# Shaping a nanobody against a Bacillota mRNA interferase

The target, an mRNA interferase from Bacillota: MEKNIRRGDVFVAAFNGTIGSVQSGLRPVVVIQNNIGNMFSPTVIVATITSKTEKKRGLPTHIVVNADGLMQESIVQLEQITTIDKKQVLDSIGTMPISTMEQIDLAIKVSLDLE

The starting binder, a nanobody (VHH): QVQLVESGGGLVQAGGSLRLSCAASRSISMIHFVGWYRQAPGKQRELVADITKGRTTLYADSVKGRFTIARDNAKNTAYLQMNSLKPEDTAVYYCNAYEMTYRGGGLWGQGTQVTVSS

Modelled complex:
């Protein structure tokens, strides 16, 4: 059964490192695709999340987030936007706060050179 | 700081079995996924097995049917049962976990050596 996937949701996603820079394994991701696409497409557009200890701070496409119930800062990497199949979307972790998604929206604009 | 501690590695003959354990240094039920990666000399680290909090599993093709991953969420411990071991399974095995808590995030253990002879 398909999961209920909404923009701003955070999931565990499975990545297959067959070709390119994608490393096999599980990663946390945030859904950035619009909800019409989330409802009707077999795919979803996501950005990867990493801890501050694994990535440098200060990139304009990195958003430091504090997820609900968590106090550790994490980084959403808006320069690492990718399309994955819905079958790759596994367990729900949570949902980003609205204020955080507003910051993510701004970082997407920077990453894609939009105004 | 949270650490992952691997145990259960060692030397085993081909066809034998080992069971690896990965325990978090503190008990936290917020581990969203935990798994095992391995790295043989001169090779890149590769996925072996992963398991989510909801117990969805992912296995590398090379180990399907021989290895089984399980987790005890109450103890924040993952287990890798390795059966029918082959010399090509020789590697350092690393535990990896993701925990979205105050001091969590992507965590790696220091590794445990598995050597499969002849």
């Amino acid at each position: 059964m398909e999961k209920n996937i909404r923009r701003g949701d955070v999931f565990v996603a499975a990545f297959n490192g067959t070709i390119g820079s994608v490393q096999s394994g599980l990663r946390p991701v945030v859904v950035i695709q619009n909800n019409i696409g989330n409802m009707f497409s077999p795919t979803v557009i996501v950005a990867t999340i990493t801890s501050k200890t694994e990535k440098k701070r200060g990139l304009p496409t990195h958003i430091v987030v504090n997820a609900d119930g968590l106090m550790q800062e994490s980084i959403v990497q808006l320069e690492q936007i990718t399309t994955i199949d819905k079958k790759q979307v596994l367990d729900s972790i949570g949902t980003m706060p609205i204020s955080t998604m507003e910051q993510i929206d701004l970082a997407i604009k920077v990453s894609l050179d939009l105004e | 700081q949270v650490q992952l501690v691997e145990s259960g590695g060692g030397l085993v003959q081909a066809g034998g079995s080992l069971r690896l354990s990965c325990a978090a240094s503190r008990s936290i039920s917020m581990i969203h996924f935990v798994g095992w990666y391995r790295q043989a000399p001169g090779k890149q680290r590769e996925l072996v097995a992963d398991i989510t909090k909801g117990r969805t599993t992912l296995y590398a093709d090379s180990v399907k049917g021989r290895f089984t991953i399980a987790r005890d969420n109450a103890k924040n411990t993952a287990y890798l049962q390795m059966n029918s071991l082959k010399p090509e399974d020789t590697a350092v095995y690393y535990c990896n976990a993701y925990e979205m808590t105050y001091r969590g995030g992507g965590l790696w253990g220091q590794g445990t050596q598995v050597t499969v002879s002849s």

The site consists mostly of strands. Target V12, L26, R27 and P28 form a patch under binder F33 in CDR1, with target I93 nearby. CDR2 meets target L26, L90 and D91, CDR3 reaches target P28, L70 and M71, and the framework covers target S24 and G25. Numbering is sequential along each chain, not by an antibody scheme.

All structures and effects on binding here are computational judgments from a model of the interface, not measurements. Each mutant is made from the running best, initially the starting nanobody, and compared with it.

## Mutant 1

Y98W + L107W is predicted to be damaging. Binder Y98 rests against target P28, while binder L107 has no steady contact. With both tryptophans, the nanobody cannot be placed reliably. A larger ring may crowd target P28, although either mutation could be responsible.

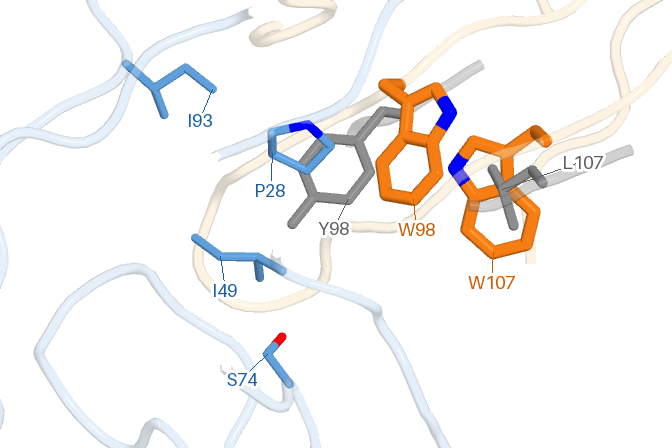
Y98W + L107W near target P28, I49, S74 and I93, with old side chains gray, new ones orange and target residues blue. Throughout, dashed lines are the polar contacts of just the one model drawn; some don't hold up in repeat predictions, and the text doesn't count them.

## Mutant 2

F33I + T101F + G104D ranks far worse, with no dependable binding arrangement. Binder F33 spans target V12, L26, R27 and P28, whereas the other two positions only graze the target. Branched isoleucine plausibly covers this patch less well than a flat ring.

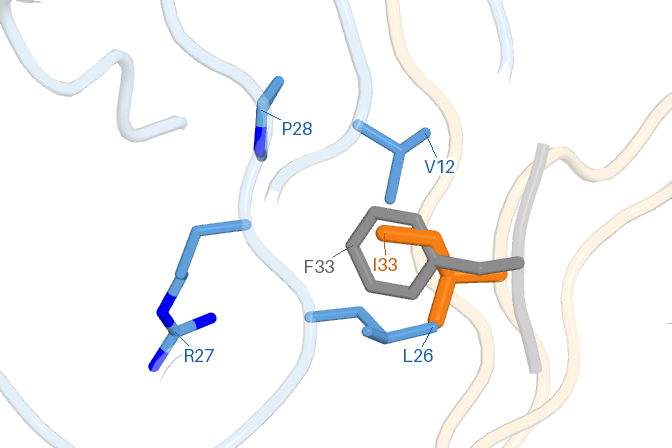
F33I beside target V12, L26, R27 and P28.

## Mutant 3

D50S + T101D + Y102N is predicted to be severely damaging. Binder D50 lies against target L26 and hydrogen-bonds to its backbone, and binder Y102 leans on target M71. The shorter replacements may fall short of these partners, but the mutant's placement is too uncertain to tell.

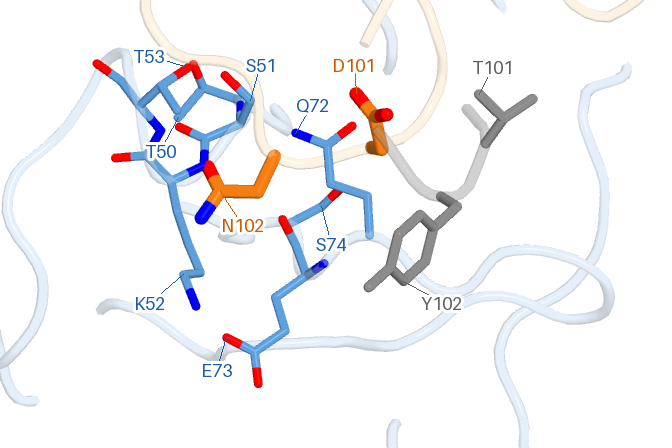
Y102N and T101D, overlaid on the earlier pose, near target S51, K52, Q72 and E73.

## Mutant 4

T52Q + M100Q + G104L ranks much worse and yields no convincing complex. Binder T52 contacts target L90 and hydrogen-bonds to D91, while binder M100 sits against target L70 and I93. Glutamine could be too long for the first position and too polar for the second.

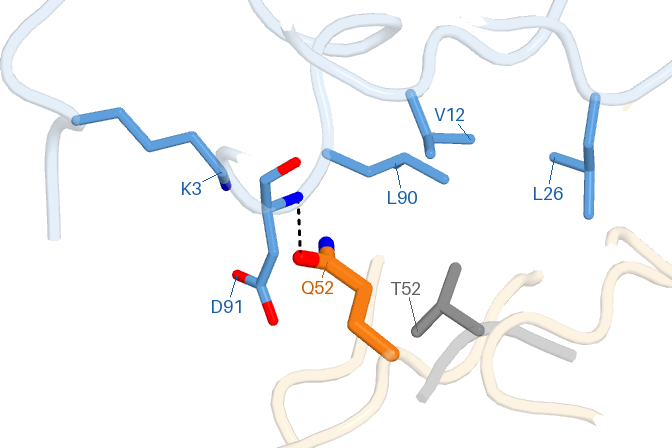
T52Q among target V12, L26, L90 and D91.

## Mutant 5

For D50K + G54K + G105D, the predicted damage is large. The mutations reverse the charge of binder D50, which bonds to the target L26 backbone, and enlarge binder G54, whose backbone bonds to target D91. No clear pose emerges, perhaps because lysine's side chain cannot accept a hydrogen bond as aspartate's can.

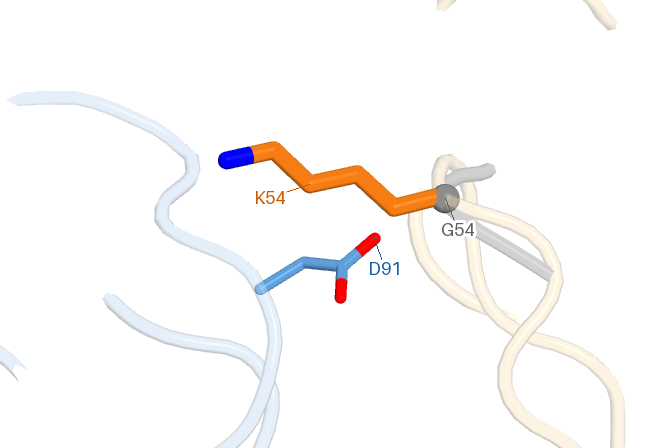
G54K, overlaid on the earlier pose, beside target D91.

## Mutant 6

F33Y + G54S + T56S is predicted to be advantageous and becomes the running best. Binder S54 keeps the backbone hydrogen bond to target D91 and adds one through its hydroxyl, a good donor for a carboxylate. Binder Y33 still covers target V12 and L26, trading its R27 and P28 packing for a bond to the L26 backbone. Binder S56 stays against target L90.

Elsewhere, the binder K53 backbone now bonds to target D91, and binder L58 meets target L26. The richer network around D91 may explain the gain, though no mutation is tested alone.

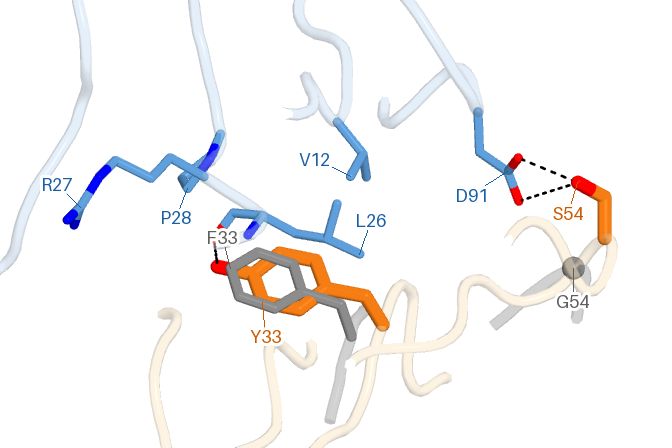
F33Y and G54S with target V12, L26, R27, P28 and D91.

## Mutant 7

Y33H + T52E + S54G ranks far worse, leaving the pose unresolved. The binder loses the S54 hydroxyl that bonds to target D91, and T52, another partner of that aspartate, becomes acidic. Charge repulsion is a reasonable suspect, and histidine may also cover target V12 and L26 poorly.

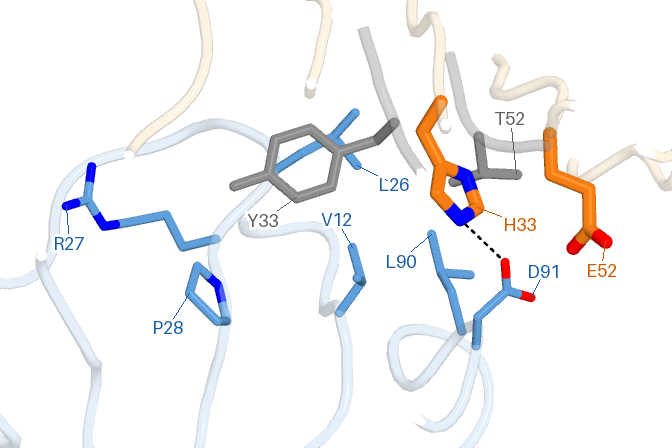
Y33H and T52E near target V12, L26, L90 and D91.

## Mutant 8

S56G + L58I is predicted to be highly damaging. Binder S56 touches target L90, and binder L58 lies over target G25 and L26, but the mutant has no trustworthy placement. Glycine may loosen CDR2, while isoleucine, branching closer to the backbone, may fit differently from leucine.

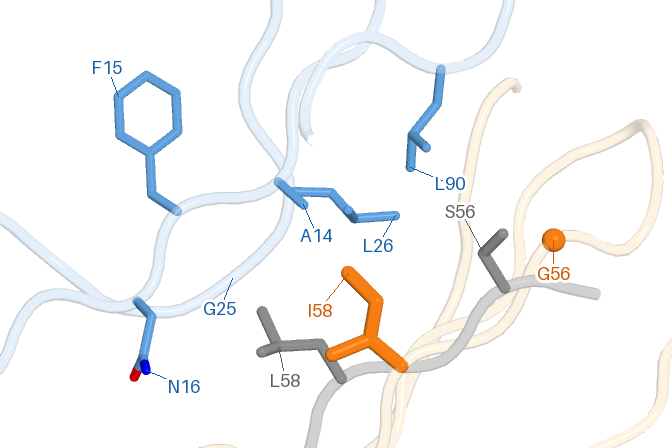
L58I and S56G near target A14, G25, L26 and L90.

## Mutant 9

Y33D + R103N ranks much worse, without a credible pose. Binder R103 only brushes target L70 and Q72, so the likelier cause is position 33, where a small charged group replaces the ring covering hydrophobic target V12 and L26.

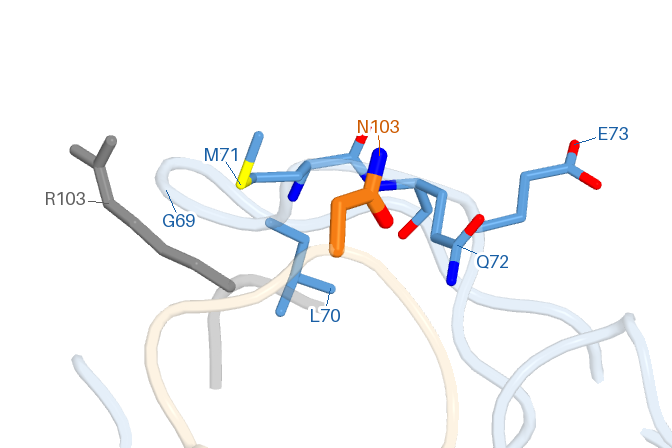
R103N, overlaid on the earlier pose, near target L70, M71, Q72 and E73.

## Mutant 10

Y102H + R103Y + G104Q is predicted to be tolerated, ranking about the same, and is not carried forward. The original residues make at most glancing contact. Afterwards, binder H102 grazes target Q72, binder Q104 grazes target K52, and binder Y103 has no steady partner. This stretch of CDR3 appears to contribute little in either version.

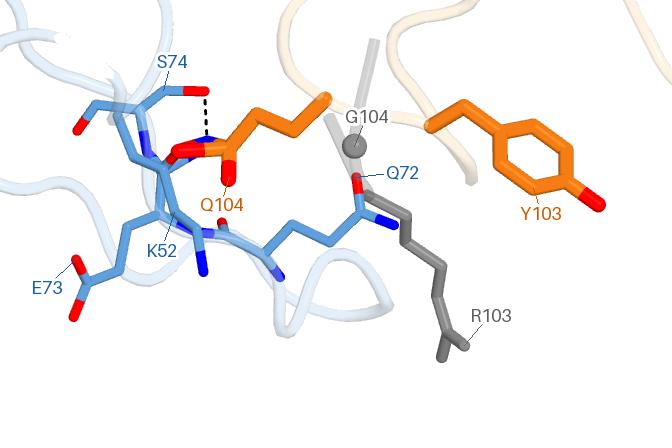
R103Y and G104Q near target K52, Q72, E73 and S74, with the old binder overlaid on the new pose.

## Mutant 11

With Y33F + S54D + Y98E, the nanobody ranks far worse and cannot be positioned with confidence. Phenylalanine already fits position 33 in the starting design, so suspicion falls on the acids. Binder D54 may repel target D91, and binder E98 puts a charge where tyrosine meets nonpolar target P28 and I93.

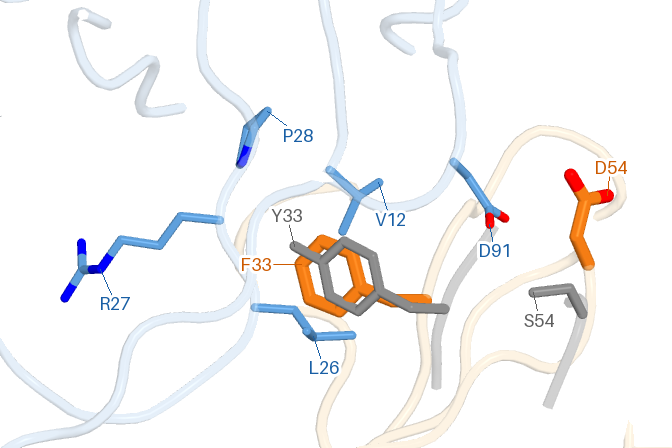
Y33F and S54D with target V12, L26, P28 and D91.

## Mutant 12

S54R + T101V + G104M ranks worse. Binder R54 retains the backbone bond to target D91 and lies against it, but no salt bridge replaces serine's side-chain bond. The CDR3 positions make faint contact at most, before or after. An opposite charge apparently does not substitute for a well-placed hydroxyl.

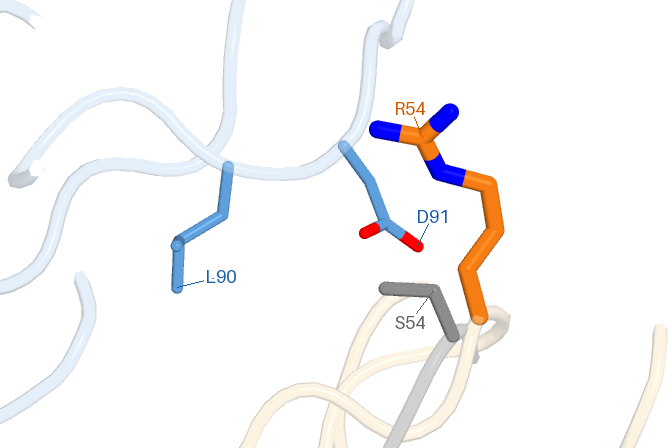
S54R beside target L90 and D91.

## Mutant 13

H32I + D50L + Y102I is predicted to be very damaging, and no reliable complex results. Binder H32 normally contacts target I93, while binder Y102 has no steady partner. Leucine cannot reproduce the hydrogen bond from binder D50 to the target L26 backbone, which is one plausible cause.

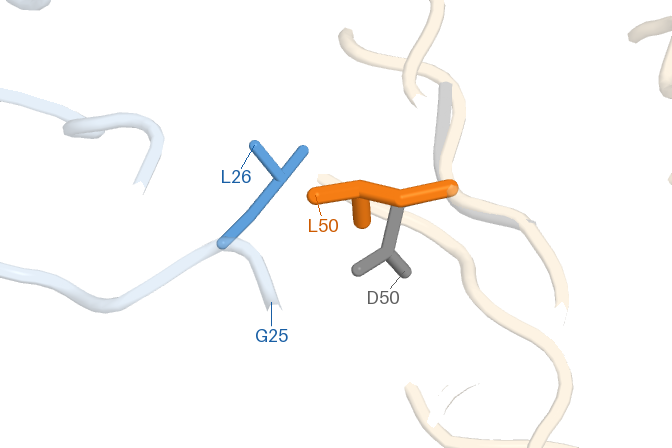
D50L, overlaid on the earlier pose, beside target G25 and L26.

## Mutant 14

H32D + T101S + Y102R ranks better and is carried forward as the running best. Binder D32 rests on target I93, as histidine does. Previously without steady contacts, binder positions 101 and 102 now skim the target stretch from G69 to Q72, and binder M100 gains packing against target L70. CDR3 may settle closer, but these light contacts do not clearly explain the gain.

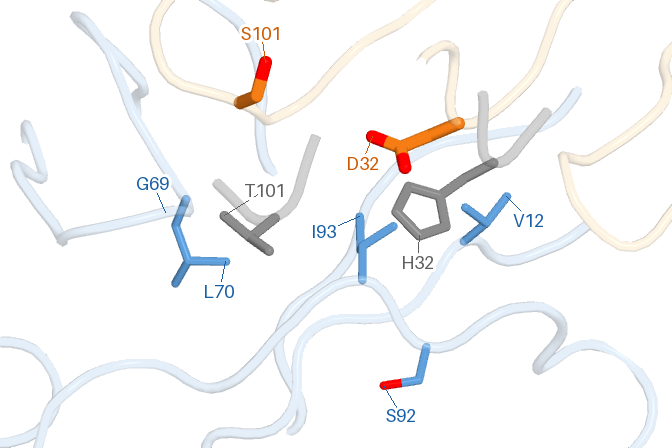
H32D and T101S near target V12, G69, L70 and I93.

## Mutant 15

Y33F + Y98L is predicted to be advantageous, making it the new running best. Binder F33 gives up the hydrogen bond to target L26 but adds target R27 to its packing on V12, L26 and P28. Binder L98 keeps the contact with target P28, so a ring seems unnecessary there.

Binder M100 leaves target L70 and forms a backbone-to-backbone hydrogen bond with target Q72, while binder R103 meets target E73. The smaller leucine may allow CDR3 to rearrange, though the two mutations cannot be separated.

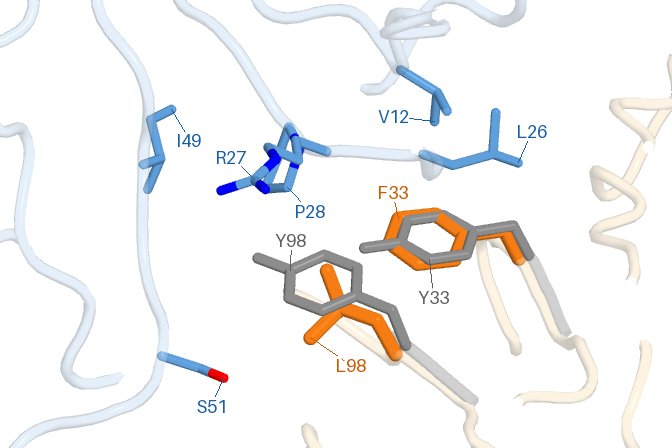
Y33F + Y98L among target V12, L26, R27, P28 and I49.

## Mutant 16

D50S + I51L + S54G ranks far worse. Binder S50 lacks aspartate's bond to target L26, binder G54 no longer holds target D91, and position 51 loses its faint contact. The nanobody shifts, moving F33 off target L26 and R27 and onto L90 and D91. This suggests that the lost hydrogen bonds keep the binder aligned.

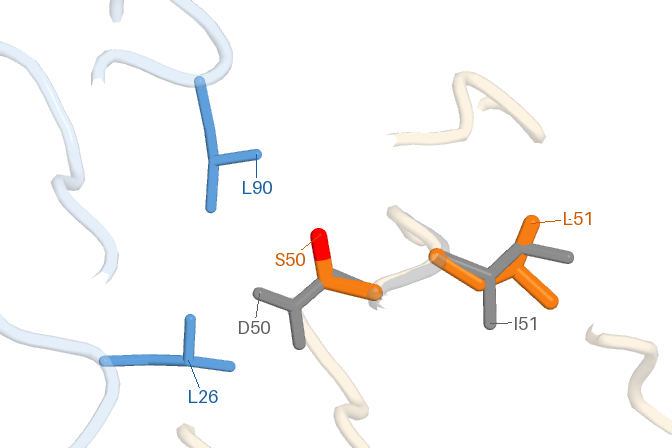
D50S and I51L near target L26 and L90, with the old binder overlaid on the new pose.

## Mutant 17

D32N + S101Q is predicted to be strongly damaging. Binder N32 stays on target I93 and gains a hydrogen bond to the target G69 backbone, while position 101 leaves the target G69 to Q72 stretch to graze target S51. The pose shifts, separating binder L58, L98 and M100 from target A14, P28 and M71, respectively. The lost packing seems to outweigh the new bond.

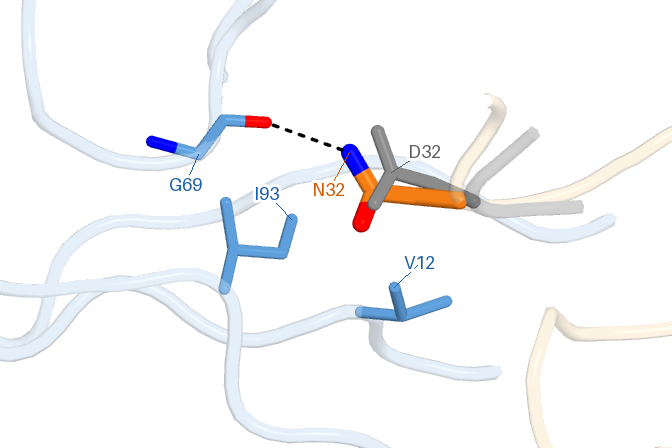
D32N near target V12, G69 and I93.

## Mutant 18

F33L + D50Y + T52V ranks much worse, with no well-defined placement. Together the mutations remove the ring over target V12 and P28, the carboxylate bonded to target L26 and a hydroxyl bonded to target D91. Any of these losses could matter.

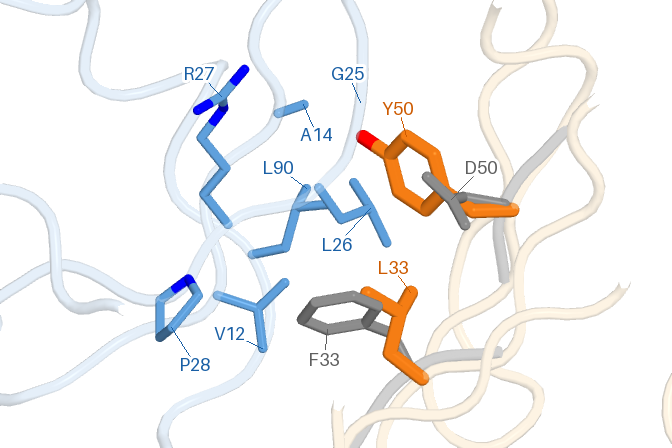
F33L and D50Y, overlaid on the earlier pose, near target V12, L26, P28 and L90.

## Mutant 19

D50A + S101T is predicted to be damaging. Binder A50 touches target L90 instead of bonding to target L26, and position 101 remains peripheral. The nanobody shifts, carrying F33 from target L26 and R27 to L90 and I93. The similar movement in mutant 16 supports the inference that binder D50 anchors the pose.

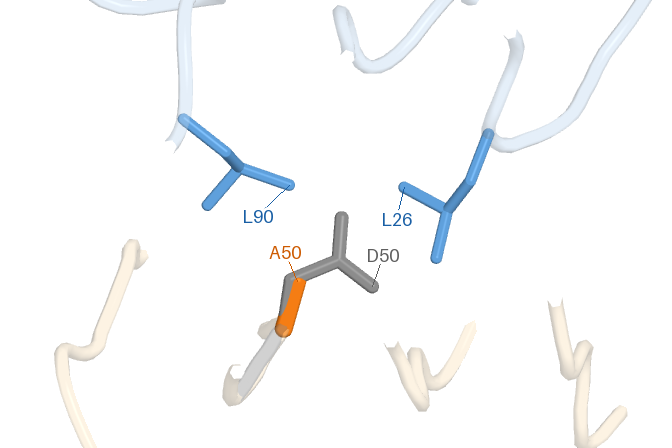
D50A near target L26 and L90, with the old binder overlaid on the new pose.

## What this target wants from a binder

The best design overall is mutant 15: QVQLVESGGGLVQAGGSLRLSCAASRSISMIDFVGWYRQAPGKQRELVADITKSRSTLYADSVKGRFTIARDNAKNTAYLQMNSLKPEDTAVYYCNALEMSRRGGGLWGQGTQVTVSS

It carries H32D + G54S + T56S + Y98L + T101S + Y102R, with position 33 back to phenylalanine. It ranks far better than the start, and its predicted interface is moderately confident.

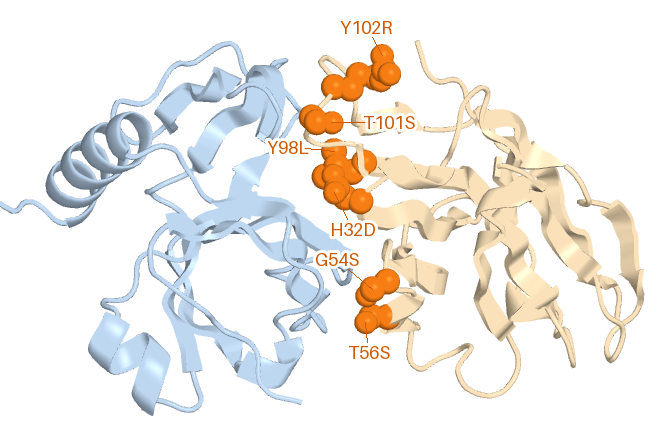
The final complex, with the target pale blue, the binder pale orange and side chains that differ from the start as orange spheres.

Because mutations always come in groups, preferences at single positions are inferences. At the center, the predictions favor phenylalanine or tyrosine at binder position 33, over target V12 and L26, and aspartate at position 50, bonded to the target L26 backbone. Every mutant replacing D50 ranks worse.

Around target D91, they favor small hydroxyl side chains at binder positions 52 and 54, supported by backbone bonds from binder K53 and S54. Alongside, binder S56 meets target L90, and binder L47 and L58 cover target S24 to L26.

In CDR3, they favor nonpolar packing, with binder L98 on target P28 and binder M100 among target P28, I49, M71 and I93. Binder D32 also rests on target I93. Binder positions 101 to 104 appear more adaptable, although R103 ends up in a salt bridge with target E73.

The predictions disfavor combinations that put aliphatic or charged residues at binder position 33, acids or long side chains at 52 or 54, or tryptophan or glutamate at 98. Even conservative changes are best avoided when they pull the modelled nanobody off its packing around target L26 and P28.